# A nanobody interface with a Verrucomicrobiota DUF1643 protein

The starting design is a nanobody (VHH) with no reliably predicted way of sitting on its target, a DUF1643 domain-containing protein from Verrucomicrobiota. Every structure and binding outcome here comes from computation rather than experiment.

Target sequence: MMRNDCVFSRDRRYRYTLIHRWDELLNPERGIAWICLNPSTADENQLDPTLRRIRAFSAAWGYGYFVMLNAFAWRATLPADMKRVADPVGPDNDRWIAHWAARVDRVMLGWGEHGAHLGRDRAVLRLLNPANTFCLQRNASTQPKHPLYVAQATPPAPFAFPALEAPPQ

Starting nanobody: QVQLVESGGGLVQPGGRLRLSCAASGFTSSIEAMQWYRQSPGTERELVAAIIMEDGATDYGDSVKGRFTISRDNAKTTVYLEMNSLKPEDTATYYCSARDDDDDYWGRGTQVTVSS

Co-folded model of the target and the binder:
């Protein structure tokens, strides 16, 4: 039986990480991170359609586990519901993103148009290294397209970072 | 003008069957995915089924897996939801959704009521 390792806030309204492992034999330590918009229904006992698609991509590329991260940690099925929350990011989200981005071989982006909400796309990119950051496709606005909506055979491509403002000194 | 039209809802007894249809029109680019959501009063909308229009890949919410089947027509403009072994818990308004790039489009919904 497979269980997911999750980090939630105490009230479980934020999910900061979900780790799903499937390769016990060949590449058990070869990990990939995905950063999408926000978590939906997956937890310790179940994946949702997004995470099943992510597993299919990740397994096809030879990874043994994924770490699911999100631009916003607030759990909601619809982006509009997440956008109505006062703090959709969550107080620990940046720490978890930075932690795992430094530990996996590849970071895949897939937050779509809504990732621009509150400038979150740029804030997340400041936590990442362009050398290991990829996406499947970009939409017309150049945001990384959500993996649920991309054909399974699509190869990953390096993600070109936009010009980012320098952090204050 | 983009339009999604659901049909096929109605009243059915527990254990019964229904088939929902959603016809899409007015899209200027290819529809990337189509989905069925449902919502009961006082609840959040819940994903029921999804289909990727290019490769036909499908997925389902855990509560309907094995009972519901999503499919599409050859023109990739209509999707269907075959609902079998219906339960009172399946009572909801069912909404069709289509995605074109990151734009979401929604139908008006069709009511499914499962009751003795």
């Amino acid at each position: 039986m497979m269980r997911n390792d999750c980090v939630f806030s105490r009230d479980r309204r934020y999910r900061y990480t979900l780790i799903h492992r499937w390769d016990e034999l060949l590449n058990p330590e070869r990990g990939i991170a995905w950063i999408c918009l926000n978590p939906s229904t997956a937890d310790e006992n179940q994946l949702d359609p997004t995470l099943r698609r992510i597993r299919a991509f990740s397994a096809a590329w030879g990874y043994g586990y994924f770490v699911m991260l999100n631009a916003f940690a607030w759990r909601a099925t619809l982006p509009a519901d997440m956008k109505r929350v006062a703090d959709p990011v969550g107080p620990d989200n940046d720490r978890w993103i930075a932690h795992w981005a430094a530990r996996v071989d590849r970071v895949m982006l897939g937050w779509g148009e809504h990732g621009a909400h509150l400038g979150r796309d740029r804030a997340v990119l400041r936590l990442l290294n362009p050398a290991n950051t990829f996406c499947l496709q970009r939409n017309a606005s150049t945001q990384p397209k959500h993996p649920l909506y991309v054909a399974q055979a699509t190869p990953p491509a390096p993600f070109a970072f936009p010009a980012l403002e320098a952090p204050p000194q | 003008q983009v339009q999604l039209v659901e049909s096929g809802g109605g009243l059915v007894q527990p254990g019964g069957r229904l088939r929902l249809s959603c016809a899409a029109s007015g899209f200027t680019s290819s529809i990337e995915a189509m989905q069925w959501y449902r919502q009961s009063p006082g609840t959040e909308r819940e994903l029921v089924a999804a289909i990727i229009m290019e490769d036909g890949a499908t997925d389902y919410g855990d509560s309907v897996k094995g009972r519901f089947t999503i499919s599409r027509d050859n023109a990739k403009t209509t999707v269907y939801l075959e609902m079998n072994s219906l339960k009172p818990e399946d009572t909801a308004t069912y909404y069709c959704s289509a995605r074109d790039d990151d734009d979401d489009y929604w139908g008006r919904g069709t009511q499914v009521t499962v009751s003795s």

Residues are numbered sequentially along each chain, not by an antibody scheme. Each variant is made from, and compared with, the working design, meaning the best design up to that point. All substitutions are in the binder.

## CDR3 and its surroundings

D101G and D102S, made together in CDR3, reduce predicted binding. They remove two negative charges from an aspartate-rich loop, and glycine also gives the backbone more freedom. Neither the starting design nor the variant can be placed reliably on the target, so contacts cannot explain the difference. The starting design remains the working design.

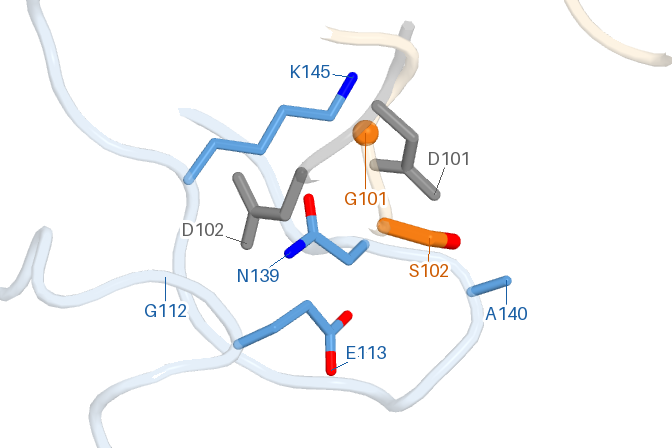
D101G and D102S near target residues E113, N139, A140 and K145, with old side chains in gray, new ones in orange and the target's in blue. Here and below, any dashes link polar atoms that lie close in one sampled model; only those that persist from model to model count as bonds in the text.

R99H, near the beginning of CDR3, improves predicted binding. The nanobody now takes up a defined position, with H99 resting against target Y149. A compact imidazole ring may suit the tyrosine better than the long, flexible, positively charged arginine does. R99H is carried forward.

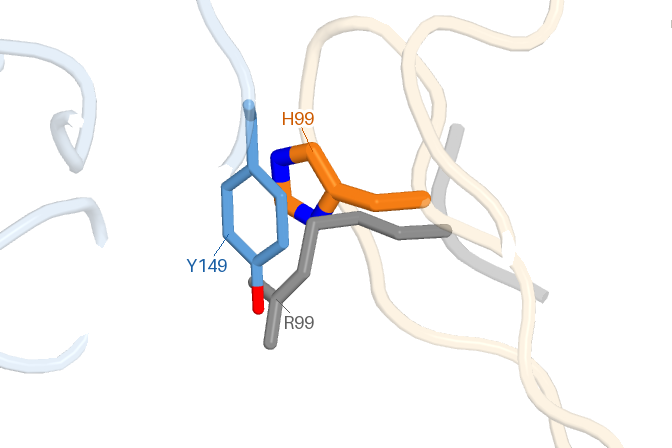
R99H beside target Y149.

Combining Q35F in CDR1 with H99W gives a much poorer predicted binder. In the working design, Q35 just grazes target Y149 while H99 lies against it, and with both replaced there is no dependable placement. Two larger aromatic side chains may crowd the same tyrosine, though this variant does not separate their effects.

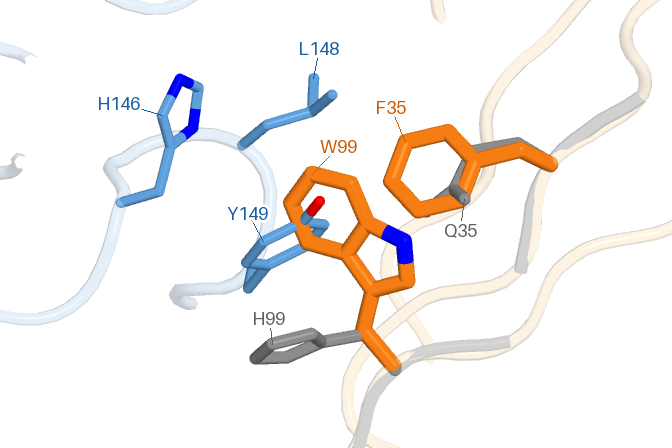
Q35F and H99W laid onto the earlier design's pose, with target H146, L148 and Y149.

D104Y, further along CDR3, is predicted to be very harmful. The aspartate makes only slight contact with target H114 and Y149, yet a tyrosine in its place leaves the complex without a settled arrangement. Such light contacts do not explain so large a loss. The added bulk, the missing charge or a change in loop shape could each contribute.

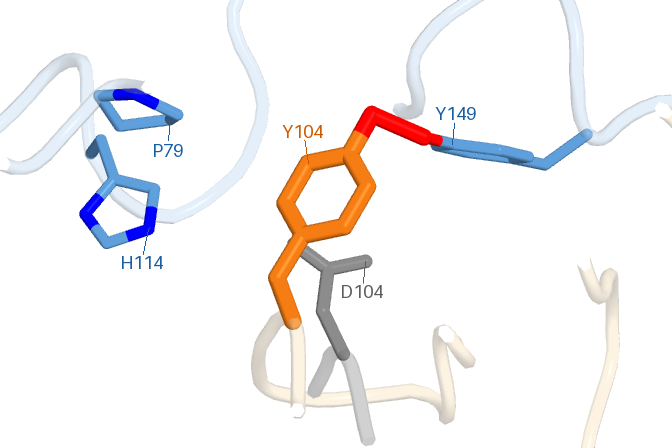
D104Y with target P79, H114 and Y149.

## CDR2 and the surface around target Y149

With I52L and A57G, both in CDR2, predicted binding is greatly improved. I52 sits against target R53 and L148, whereas L52 lies along target Y149, V150 and A151. A57 brushes target R53, and G57 has no consistent contact.

The change spreads to other binder residues. D55 gives up its salt bridge with target R53, its packing against target A151 and its hydrogen bond to the backbone of target Q152. Binder D59 now leans on target R53 and forms a salt bridge with it, and framework residue R45 gains packing against target T77. Leucine branches further from the backbone than isoleucine, which may fit this largely nonpolar stretch better, and glycine may let CDR2 adjust. Neither substitution is tested alone, and both join H99 in the working design.

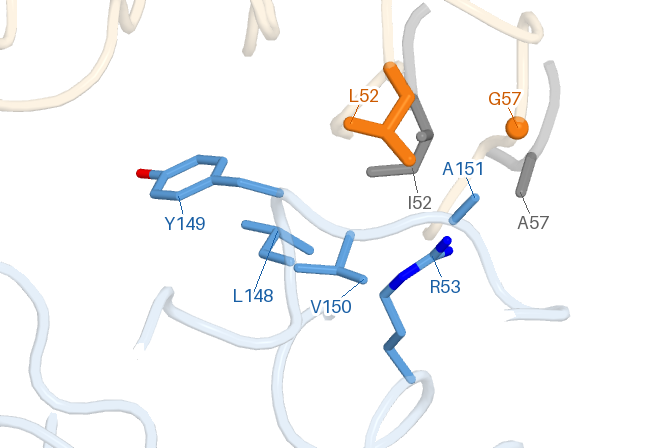
I52L and A57G with target R53 and the stretch from L148 to A151.

L52G together with H99I sharply reduces predicted binding. Both original residues touch target Y149, with L52 also covering target V150 and A151, and the variant has no well-defined position. Glycine removes a hydrophobic side chain, while isoleucine replaces a flat ring with a branched aliphatic group. Either could undo the fit around the tyrosine.

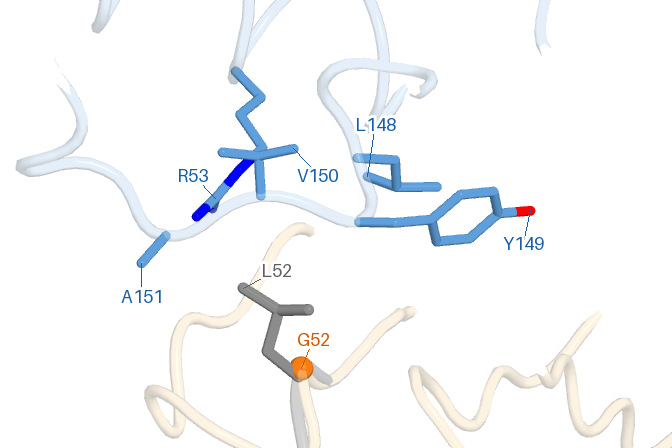
L52G laid onto the earlier design's pose, with target R53 and L148 to A151.

The CDR1 substitution A33Y makes a far poorer predicted binder. A33 sets its methyl group against target Y149, and the tyrosine keeps that contact while also reaching target L148. Binder D55 regains its contacts with target A151 and Q152, and binder D59 adds a salt bridge with target R52. However, framework residues Y37 and R45 lose their packing against target T77, and the backbone hydrogen bond from R45 to that threonine goes too. The larger side chain probably shifts the nanobody, so that its new contacts come at the expense of the framework's hold.

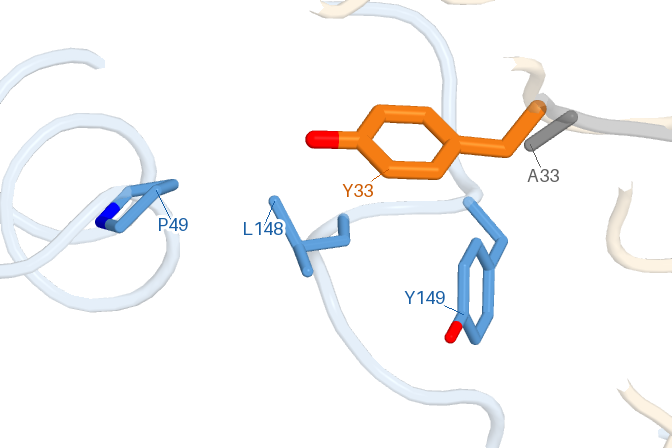
A33Y with target P49, L148 and Y149.

Pairing the reversion L52I with D104E in CDR3 is predicted to be strongly harmful. I52 returns to target R53 and L148, still touching Y149 but leaving V150 and A151. E104 keeps a faint contact with target H114 and loses the one with Y149. The salt bridge to target R53 passes from binder D59 back to D55, which also recovers its contacts with target A151 and Q152, while binder R45 loses its packing against target T77.

This closely resembles the earlier isoleucine-containing interface even though G57 is still present. It suggests that position 52 governs which arrangement CDR2 adopts, although D104E may share responsibility for the outcome.

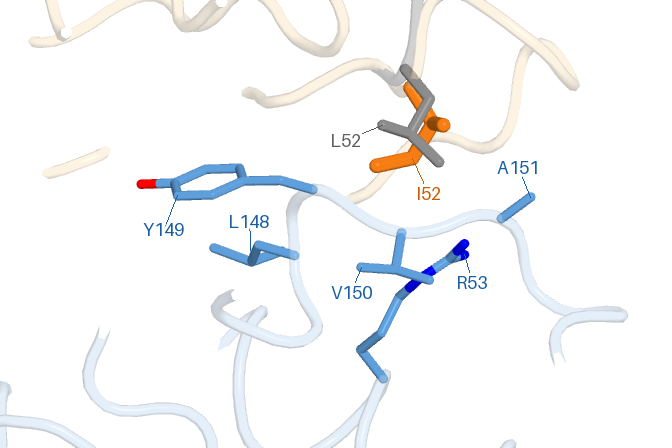
L52I with target R53, L148, Y149, V150 and A151.

Predicted binding is greatly reduced by D59K in CDR2. The aspartate nestles among target P49, R53 and L148 and pairs its charge with R53. With lysine, no reliable complex is predicted. The likely reason is that the substitution both removes a salt bridge and brings a positive charge up to the target's arginine.

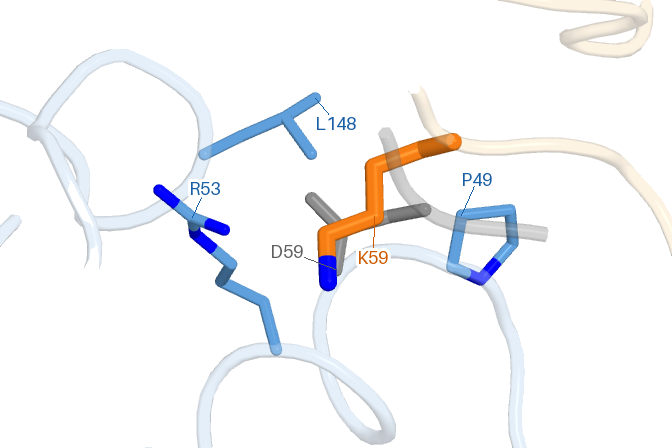
D59K with target P49, R53 and L148.

H99K in CDR3 yields a much poorer predicted binder. The histidine's contact with target Y149 gives way to an uncertain placement of the whole nanobody. Lysine resembles the starting arginine in being long, flexible and positive. Such residues can interact well with aromatic rings in general, but both fare worse than histidine here.

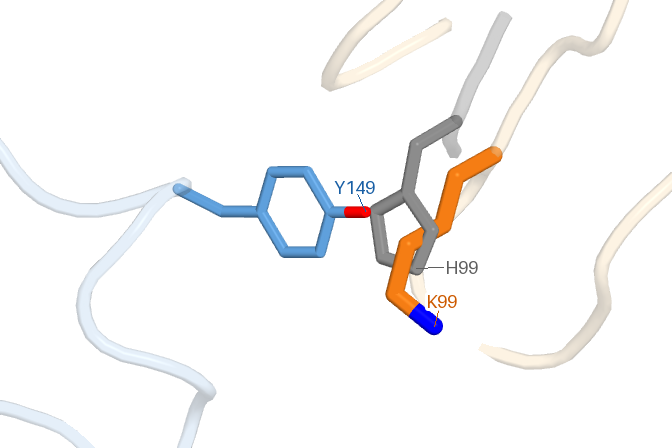
H99K beside target Y149.

L52F in CDR2 is predicted to be highly harmful. Leucine fits along target Y149, V150 and A151, whereas the phenylalanine variant finds no clear position. Since both residues are hydrophobic, this single substitution suggests that size and shape matter at the site, and that a rigid ring is hard to accommodate.

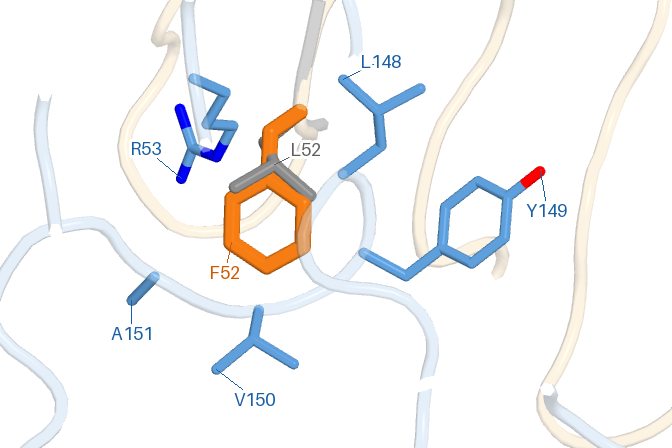
L52F with target R53 and residues L148 to A151.

## CDR1 and CDR3 facing target K145 and Y149

E32Y in CDR1 and D101H in CDR3 together reduce predicted binding by a wide margin. E32 forms a salt bridge with target K145, and D101 lightly touches target N139, A140 and K145. The variant removes both negative charges near that lysine and cannot be placed with confidence. Lost charge pairing is a plausible cause, but the added rings may also interfere.

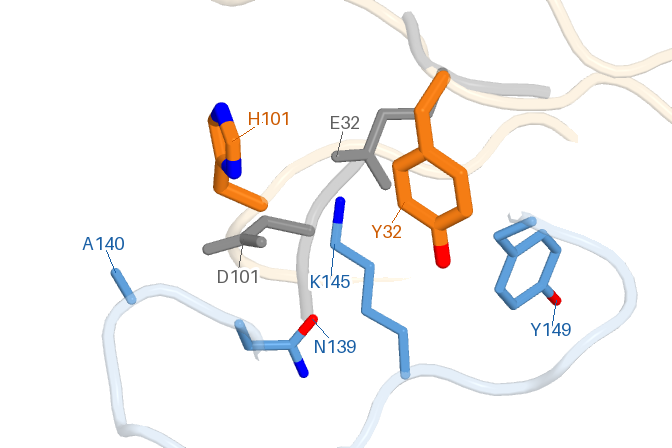
E32Y and D101H laid onto the earlier design's pose, with target N139, A140, K145 and Y149.

The variant carrying A33E and H99V is a far poorer predicted binder. A33 and H99 both meet target Y149, and without them the nanobody's position is unresolved. Glutamate puts a longer, charged group where a methyl fits, and valine cannot supply histidine's flat surface. The share of each in the loss is unknown.

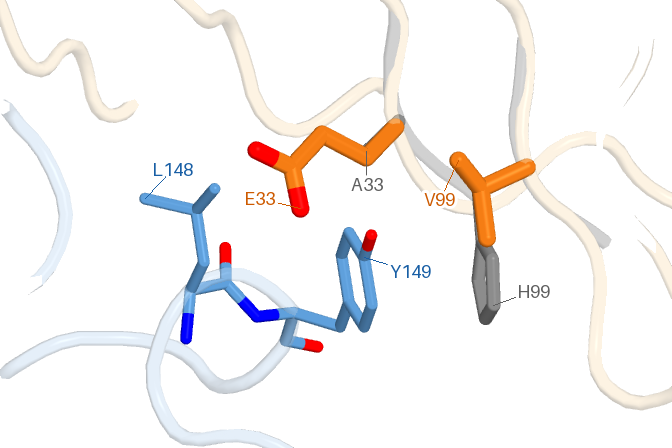
A33E and H99V laid onto the earlier design's pose, with target L148 and Y149.

H99W, this time on its own, greatly reduces predicted binding. Where histidine rests against target Y149, tryptophan leaves no trustworthy arrangement, so it is damaging even without Q35F. An aromatic ring is evidently not enough at this position. Histidine's smaller size or its ring nitrogens may be what suits the site.

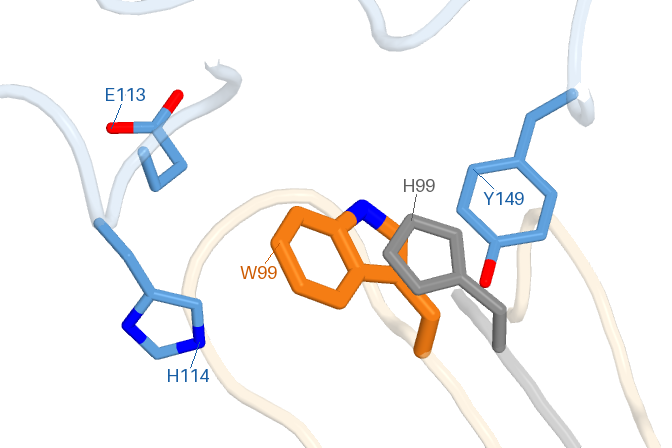
H99W with target E113, H114 and Y149.

The neighbouring CDR1 substitutions E32M and A33L are predicted to be very harmful as a pair. Methionine cannot reproduce the salt bridge from E32 to target K145, and leucine needs more room than A33 occupies beside target Y149. The variant has no settled placement. The result agrees with the other variants at these positions, without showing which substitution matters more.

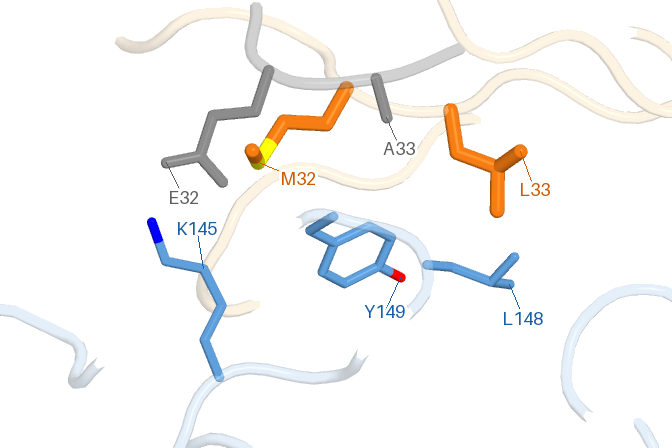
E32M and A33L with target K145, L148 and Y149.

## Binder loops near target E113 and A151

D55E in CDR2 and D102T in CDR3 give a better predicted binder. D55 only skims target A151, while the longer glutamate settles against it. D102 presses close to target E113, bringing two negative charges together, whereas the neutral threonine makes only light contact there.

Next door, binder D101 now engages more fully, lying against target N139, hydrogen bonding to the backbone of target A140 and forming a salt bridge with target K145. Binder L52 loses its packing against target V150. Relief of the repulsion may let CDR3 sit more favorably, but the extra reach at position 55 could also help. Both substitutions enter the working design.

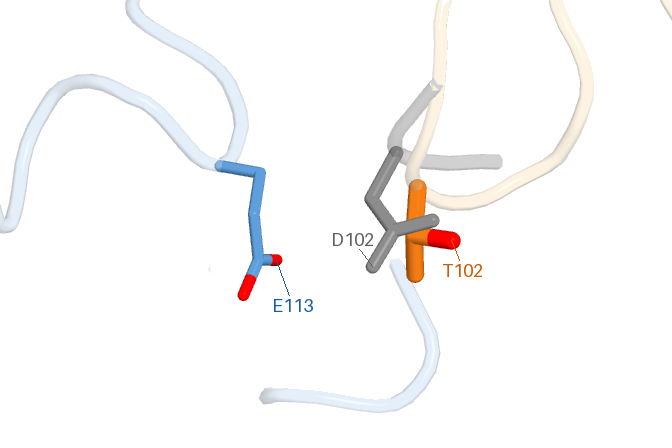
D102T beside target E113.

With L52R and G57F in CDR2, predicted binding is severely reduced. In the working design, L52 contacts target Y149 and A151, and G57 lies just within reach of target R53. The variant has no convincing position on the target. Arginine brings a positive charge to a nonpolar contact near that target arginine, and phenylalanine adds bulk while restricting the backbone, so either may be responsible.

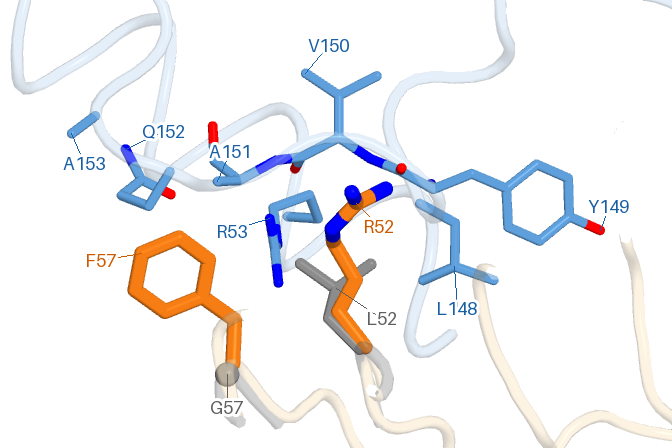
L52R and G57F laid onto the earlier design's pose, with target R53 and L148 to A153.

## The interface as a whole

The best design carries I52L, D55E, A57G, R99H and D102T. It is a far better predicted binder than the starting design, and its interface is modelled with confidence.

Final nanobody: QVQLVESGGGLVQPGGRLRLSCAASGFTSSIEAMQWYRQSPGTERELVAAILMEEGGTDYGDSVKGRFTISRDNAKTTVYLEMNSLKPEDTATYYCSAHDDTDDYWGRGTQVTVSS

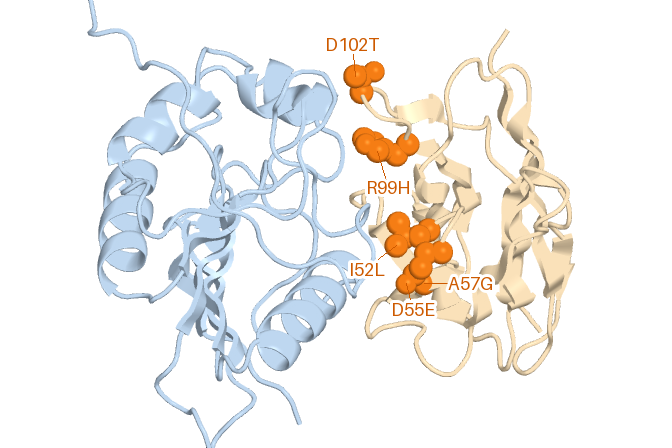
The whole final complex, with the target in pale blue, the binder in pale orange and the side chains that differ from the start as orange spheres.

The predictions favor a close fit around target Y149, supplied by all three CDRs: a small residue at binder position 33, leucine at 52 and histidine at 99. Binder A50 and E55 extend this patch to target L148 and A151, respectively. Glycine at 57 and glutamate at 55 belong to improved designs, though neither has a separately established benefit.

They also favor acidic residues where the target offers a positive partner. Binder E32 and D101 pair with target K145, binder D59 with target R53, and binder D62 with target R52. Opposite the target's acidic E113, a neutral residue at position 102 appears preferable. One like-charge pairing remains untested, between binder K65 and target R52.

The framework carries part of the interface as well. Binder Y37 and R45 hold target T77, binder R45 and W106 meet target L78, and binder L47 rests on target P49. Binder D62 also hydrogen bonds to the backbone of the target's own L47.

On these predictions, the things to avoid are large aromatic side chains at binder positions 33, 52, 99 and 104, long positive side chains at 59 and 99, and probably the loss of the acids facing target K145. A substitution that adds local contacts can still be unfavorable when the framework loses its hold on the target.